The target was a bacterial MarR family EPS-associated transcriptional regulator, with this sequence: MNTGLGLEIQYRLLKLLSNEAGLSQREMAKRIGVSLGIVNVFLADLSRRGLVIVQRTRMIGNRMKYRYLLTSAGMEEKTRLAMNFLKLRIEDYEKIKSEIRELAEEVAPPEEVLLKGRAKGTT

The starting design was a 66-residue minibinder: MKLTKEQKEKIYNENYKIAYKFFLNGGFLGKGDAEKYKKMSKKEKEKYIKDFIEISIEMLFDELEE

Predicted structure:
Amino acid sequence: MNTGLGLEIQYRLLKLLSNEAGLSQREMAKRIGVSLGIVNVFLADLSRRGLVIVQRTRMIGNRMKYRYLLTSAGMEEKTRLAMNFLKLRIEDYEKIKSEIRELAEEVAPPEEVLLKGRAKGTT
Amino acid sequence: MKLTKEQKEKIYNENYKIAYKFFLNGGFLGKGDAEKYKKMSKKEKEKYIKDFIEISIEMLFDELEE
């Protein structure tokens, strides 16, 4: 299951595009730390979903230049993903807090920790 | 700078692999589109992915050939 990675990549792309106009796919890949292929596939998906607009400009020499811009739907999806990502970060915080508590109990004197641990049943 | 045929084939194959895994894992299609994709035959899925990549990969080639 690659759900977390896909959500992260999608969110990072939407966030980049909300903050900076005119980024190339190569620049996006560098900023996120993923391959060009991943950026290309995700941008294609975002564009087909109407979250990103591709602006095409014909350059001198008959070449095309592309700009990737968020639509209003793209901004809404960015917000939705940010909320999902925040939820995941909160869950990670609770897990880390629990792990820290367990480690603290392991390194404390057994007699003292056991007496306190039995008196406090925390989660 | 112009990409060779070999370079384009390598990029295409890499993007195909990525797209295939993306859609296999329930990609970011709308809910109805995701269910429609899951019901496609293997040949239909391959054609869908090929058509998907063909549009996007030309933009990437154009950017790389600048």

The site centred on a target helix carrying L36, G37, I38, N40, V41, F42, A44, D45 and R48. The binder met it with N15, I18 and F22 from its first helix, F28 from the following loop, and F52, S56, L60 and L64 from its third helix. Binder M59, D62 and E63 reached further, to target Q25 and the strand residues V54, Y66 and Y68.

All structures and binding effects here were computed, not measured, and may be mistaken. Each candidate was made from the best design so far, called the template, and compared with it. Mutations always refer to the binder.

The first candidate, N15S/S56H, came out far behind in the prediction. Both original side chains had hydrogen-bonded to target N40, and S56 had also rested against target A44. The mutant could not be placed reliably on the target. Serine may have been too short at 15, or histidine too bulky at 56.

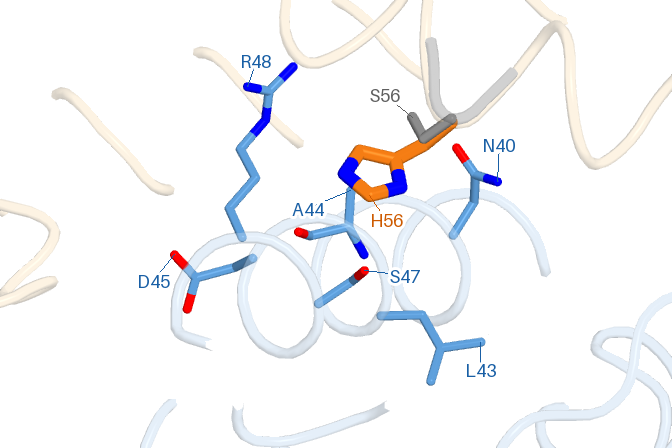
S56H laid onto the earlier design's pose near target N40 and A44, with the old side chain gray, the new one orange and target residues blue. The close-ups each come from a single predicted structure, whose polar contacts are dashed; a bond that most other predictions lack is treated as absent in the text.

N15I alone was expected to reduce affinity sharply, and again no dependable complex emerged. Isoleucine is close to asparagine in size, but its side chain cannot hydrogen-bond, so the amide of target N40 probably lost a partner that helped fix the binder in place.

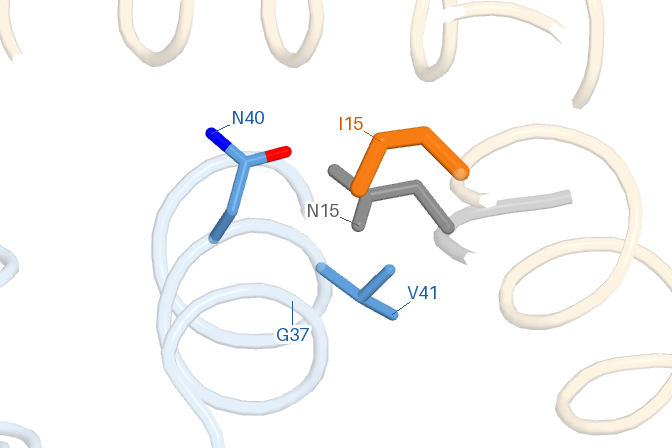
N15I beside target G37, N40 and V41.

With I18V, predicted binding was reduced. Isoleucine had covered target G37, I38 and V41, whereas valine, one carbon smaller, no longer reached G37. Glycine leaves a hollow on a helix surface, and the longer side chain apparently filled it better.

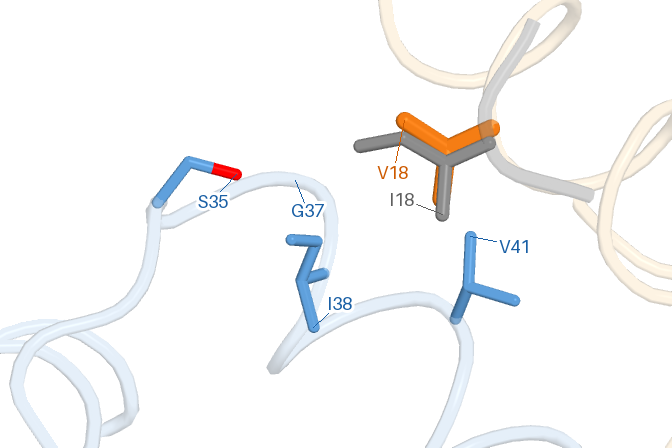
I18V facing target G37, I38 and V41.

F22H/I55Y/M59F/L60K was expected to be a weaker binder. The more polar H22 kept target F42 but let go of V41 and D45. In the third helix, F59 traded target Y66 for A44, which binder S56 stopped touching, while K60 lay against target L36 and N40 as leucine had. Y55 newly engaged target A44 and R48 and hydrogen-bonded to S47, but these additions evidently did not offset the other changes.

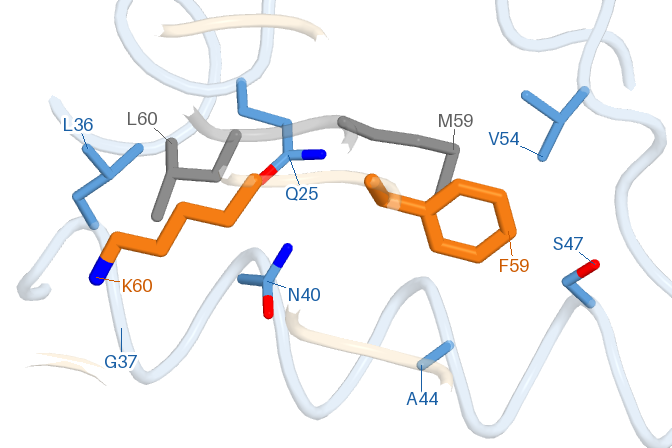
M59F and L60K among target L36, N40, A44 and V54.

L60F/E66Q was predicted to be very harmful. L60 had fitted against target L36 and N40, while E66, at the binder's tip, only grazed target R63. The model could not settle on a bound arrangement. Crowding by the rigid ring was one possible cause, though the lost charge was not tested separately.

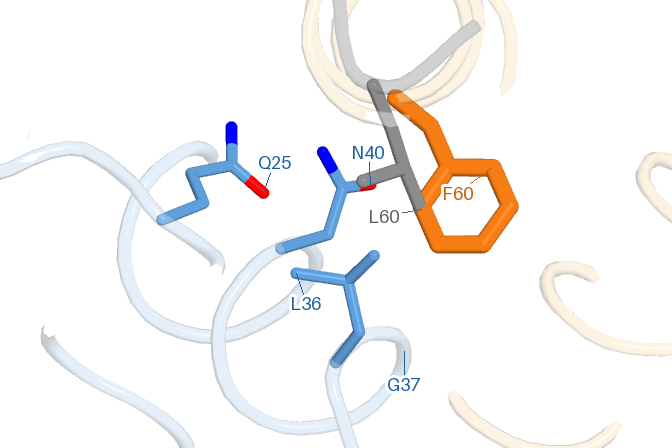
L60F next to target L36 and N40.

N25Q came out far ahead in the prediction and became the template. At the end of the first helix, asparagine had made no lasting contact, and the longer glutamine just brushed target M1. Elsewhere, binder I55 settled against target A44, and S56 added a hydrogen bond to the backbone of target N40. So light a touch at M1 hardly explained the gain, which may have reflected a small shift in how the binder sat.

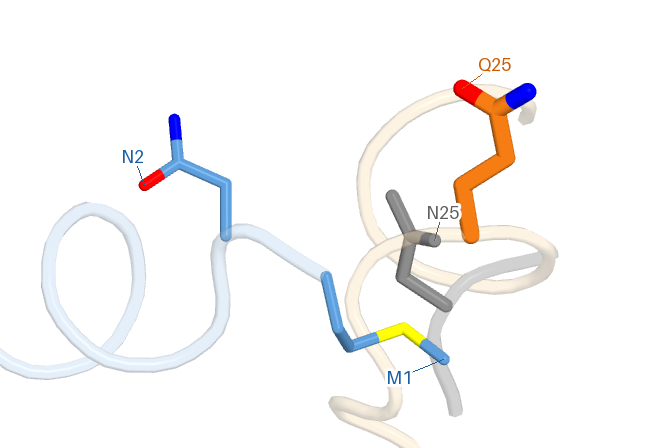
N25Q near target M1 and N2.

Predicted binding fell steeply with S56H/E63L, which yielded no credible pose. S56 had been hydrogen-bonded to target N40, and E63 to target Y68 and the backbone of target Q25. Leucine cannot make such side-chain bonds, and histidine needs much more room than serine, so either could have been responsible.

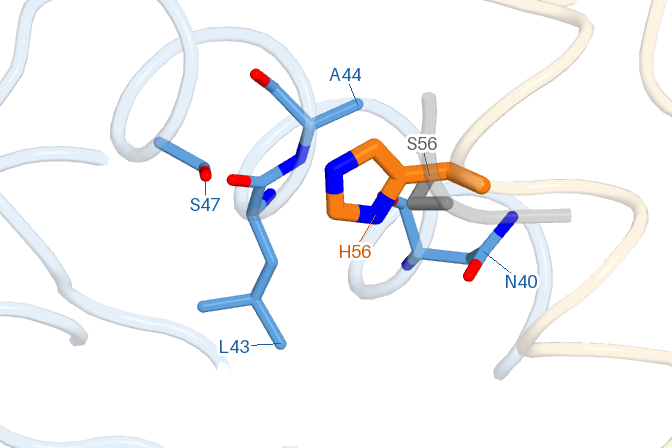
S56H surrounded by target N40, L43, A44 and S47.

G27A/I53L was expected to enhance affinity, and both mutations were carried forward. The faint contact of loop position 27 moved from target M1 and T3 to N2. L53 skimmed target V41, where isoleucine had made no steady contact, and binder S56 gave up a backbone hydrogen bond to target N40. The benefit may have been internal, since alanine restricts a loop more than glycine and leucine suits a helix better than isoleucine.

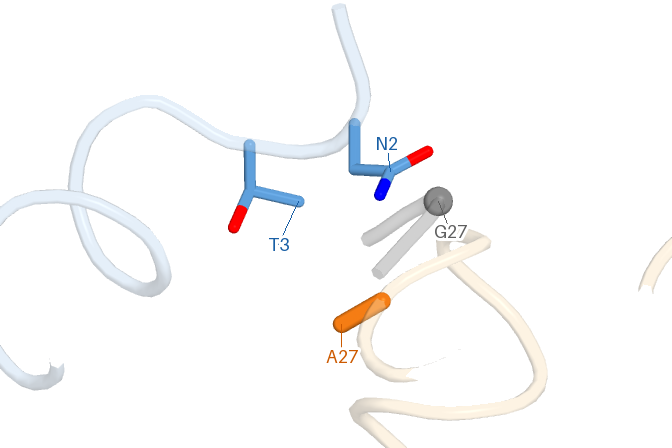
G27A close to target N2 and T3.

L29G/G30S left predicted binding essentially unchanged and was not kept. L29 had only flicked past target N2, and neither new loop residue engaged the target. Binder F28 lost a backbone hydrogen bond to target R48 while S56 regained its own to target N40, perhaps an even trade.

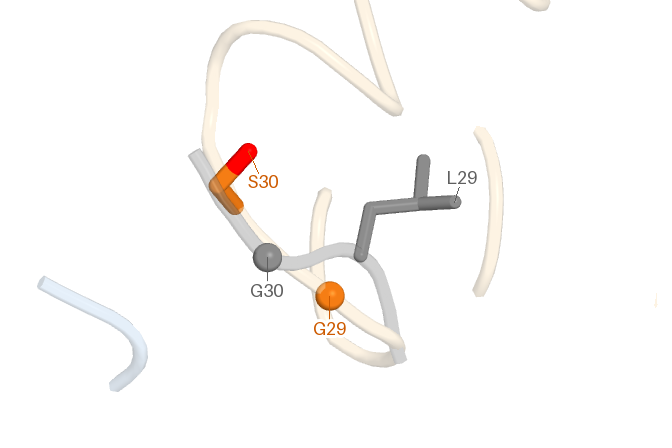
L29G and G30S, with no target residue close enough to be drawn.

The reversion Q25N was expected to give a much weaker binder. In this template, binder Q25 leaned on target T3, and the shorter asparagine only glanced off N2 and T3. In this setting, the extra reach seemed to help hold the target's N-terminal segment.

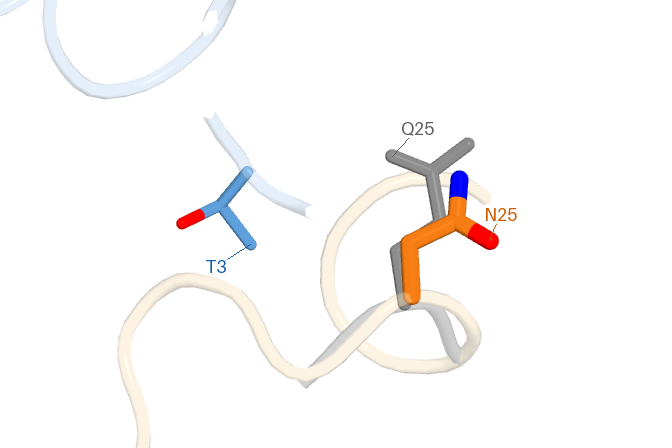
Q25N opposite target T3.

Q25N/F61Y, however, was predicted to be harmless, and the template stayed as it was. N25 again made only light contacts, with target M1, N2 and T3, and position 61 stayed clear of the target with either ring. Binder S56 recovered its backbone bond to target N40, and E66 left target R63. Tyrosine apparently compensated for the reversion, but the contacts did not show how.

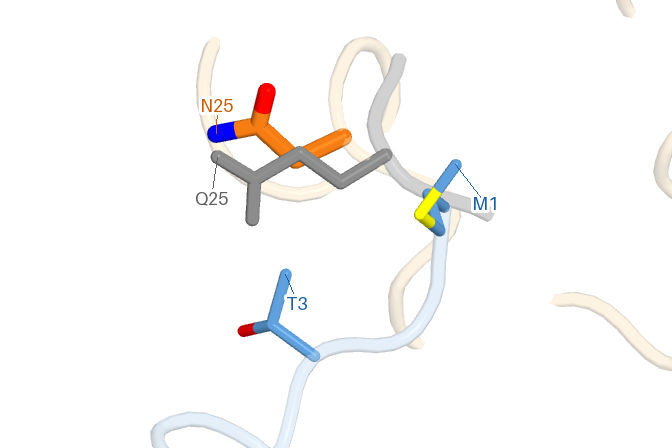
Q25N alongside target M1 and T3.

F52S greatly reduced predicted binding. The phenyl ring in the third helix had spread across target V41, A44, D45 and R48, whereas serine scarcely reached A44 and R48. New contacts, including binder Y48 with target R48 and binder F22 with target G6, did not make up for it. A broad nonpolar face probably mattered here, because it can cover both small hydrophobic residues and the carbon stems of charged ones.

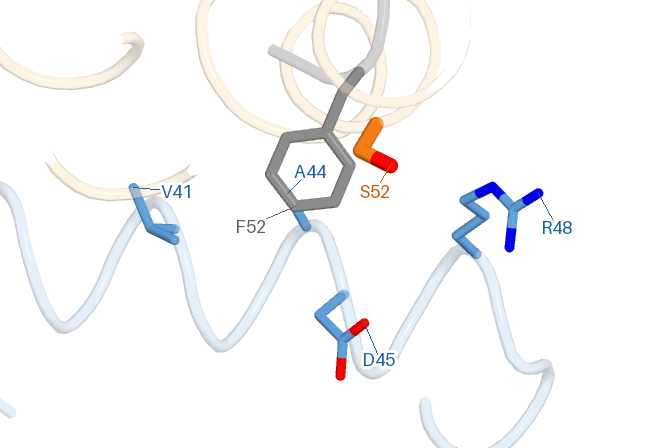
F52S over target V41, A44, D45 and R48.

F23P/F28L fell far behind in the prediction. F28 had lain on target V41, F42 and D45, with a backbone hydrogen bond to R48, and leucine retained none of this. Position 23 swapped a marginal contact with target R48 for one with T3. Binder A19 also lost target V41, and S56 its hydrogen bond to target N40. Proline may have distorted the first helix, so the smaller side chain at 28 could not be blamed alone.

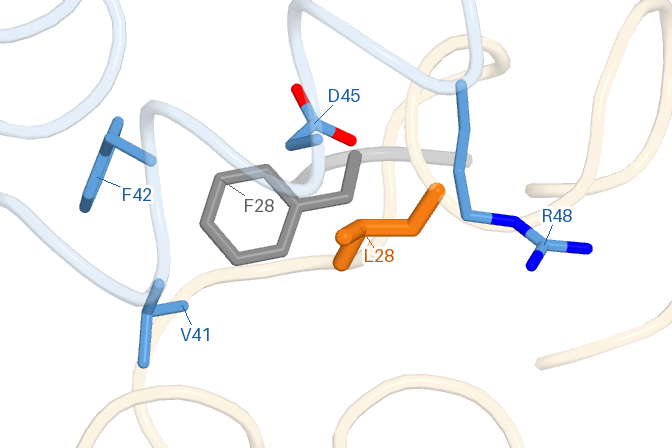
F28L by target V41, F42, D45 and R48.

A19L/F22L was expected to weaken binding severely. A19 had sat against target V41 and F22 against target F42, and without them the predicted placement became uncertain. Leucine could have been too large for the alanine's space while also being a poor substitute for an aromatic ring.

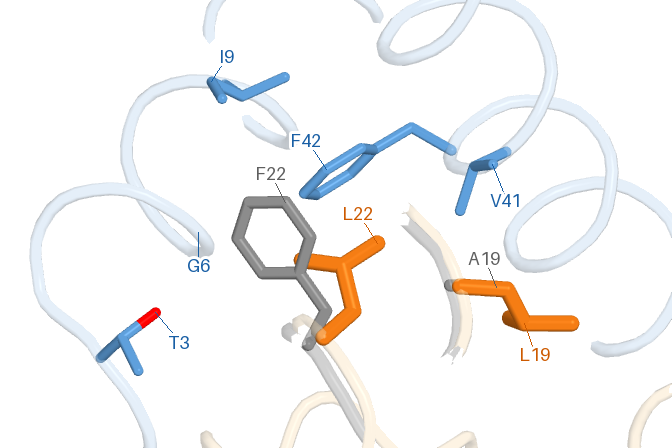
F22L and A19L laid onto the earlier design's pose, near target G6, V41 and F42.

Predicted binding was improved by L24S/Q25N/G32K/I55D, which became the template. S24 and K32, like the residues they replaced, stayed off the target. This time N25 rested on target T3 just as glutamine had, so that contact did not strictly require the longer side chain. D55 came lightly against target R56, and binder F22 gained target G6. Charge attraction at 55, a steadier second helix with lysine replacing glycine, and less exposed hydrophobic surface were all plausible contributors, but none was isolated.

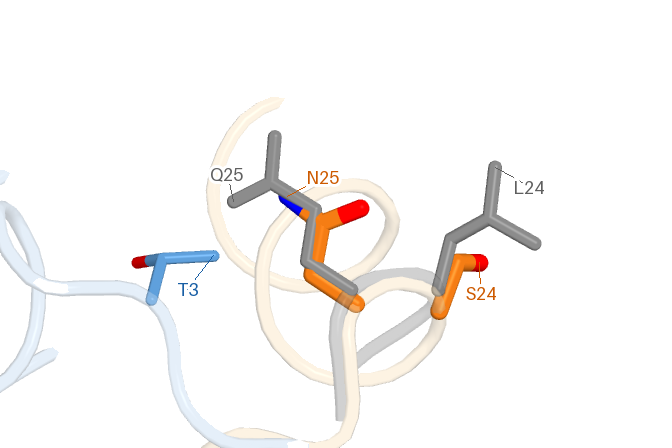
Q25N and L24S near target T3.

A19M/A27H/S56Y/L60S was predicted to be strongly harmful, with no well-defined binding mode. It enlarged A19 at target V41, A27 near target N2, and S56 at target N40 and A44, while shrinking L60 at target L36. Crowding at the small positions and lost hydrophobic cover were both possible explanations.

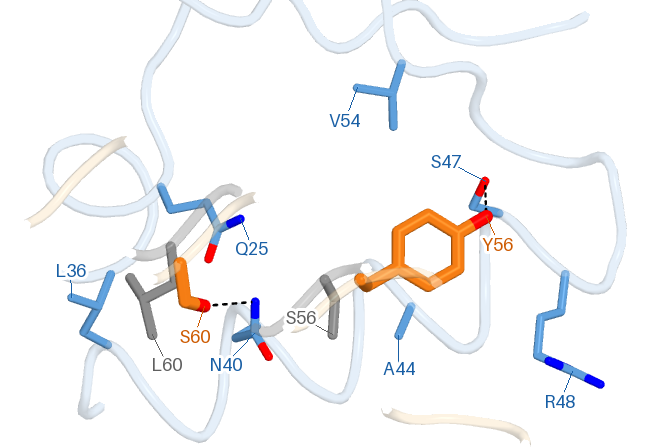
S56Y and L60S amid target L36, N40 and A44.

K38R made no real difference to predicted binding and was set aside. This second-helix position kept its positive charge and had no steady target contact in either form. A new backbone hydrogen bond from binder L64 to target R26 brought no evident advantage.

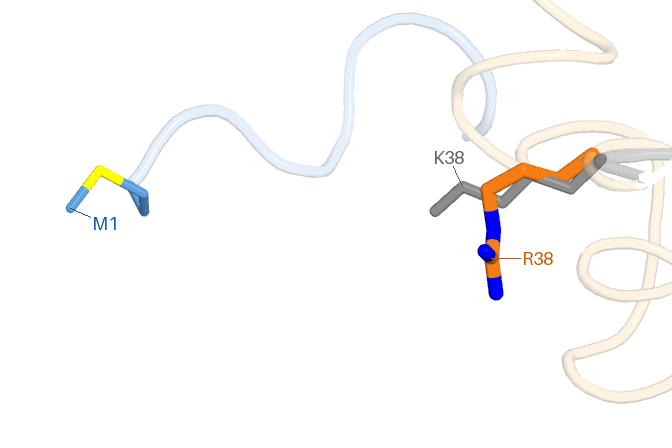
K38R with target M1.

E58Q/L60F was expected to be a far weaker binder. Q58 just reached target Y66, which glutamate had not, and F60 kept leucine's contacts with target L36 and N40. Further away, binder N15 and F28 lost target V41, F22 moved from target G6 to V41 and D45, and N25 hydrogen-bonded to the backbone of target M1. The larger ring may have nudged the whole binder, although removing the charge at 58 could also have contributed.

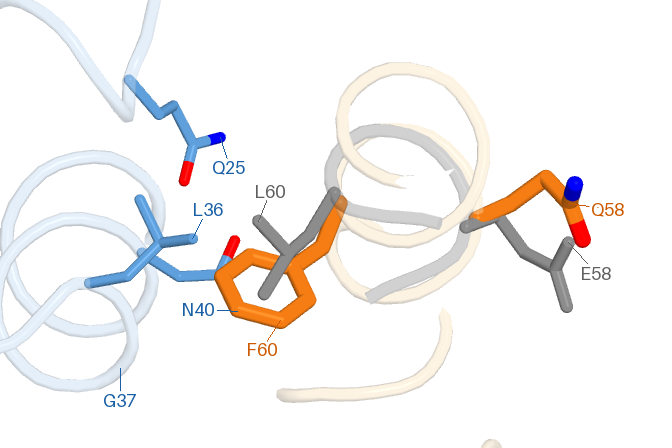
L60F and E58Q, with target Q25, L36 and N40.

The best design overall carried L24S/G27A/G32K/I53L/I55D, with position 25 back at asparagine. It came out far ahead of the start in the prediction, with a confidently modelled interface: MKLTKEQKEKIYNENYKIAYKFFSNGAFLGKKDAEKYKKMSKKEKEKYIKDFLEDSIEMLFDELEE

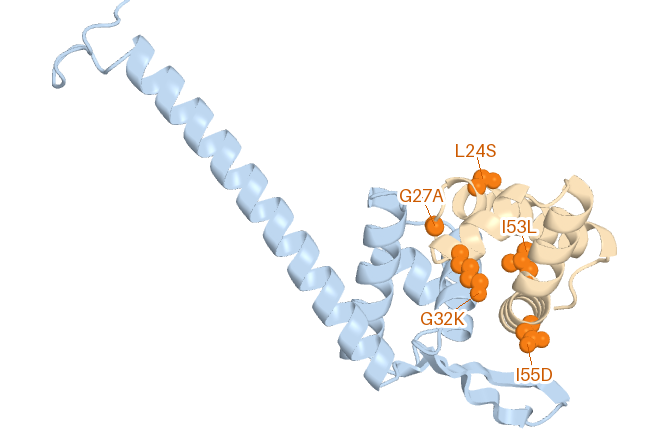
The final complex, with the target pale blue, the binder pale orange and side chains that differ from the start shown as orange spheres.

For this target, the predictions favored a nonpolar cover over G37, I38, V41, F42 and A44, with hydrogen-bonding partners for its N40. Single mutations gave the clearest support for the binder's asparagine at 15, isoleucine at 18 and large ring at 52. Combined mutations suggested, less firmly, keeping aromatics at 22 and 28, small residues at 19 and 56, and leucine at 60. Binder M59 and L64 added hydrophobic packing, while D62 and E63 supplied hydrogen bonds to target Y66, Y68 and the Q25 backbone.

The predicted gains came from the rim and from positions off the interface, and the preferred amide at binder position 25 depended on the rest of the sequence. The changes to avoid were shrinking the central hydrophobic side chains, removing the partners of target N40, and probably adding bulk at 19, 56 or 60 or proline within the first helix.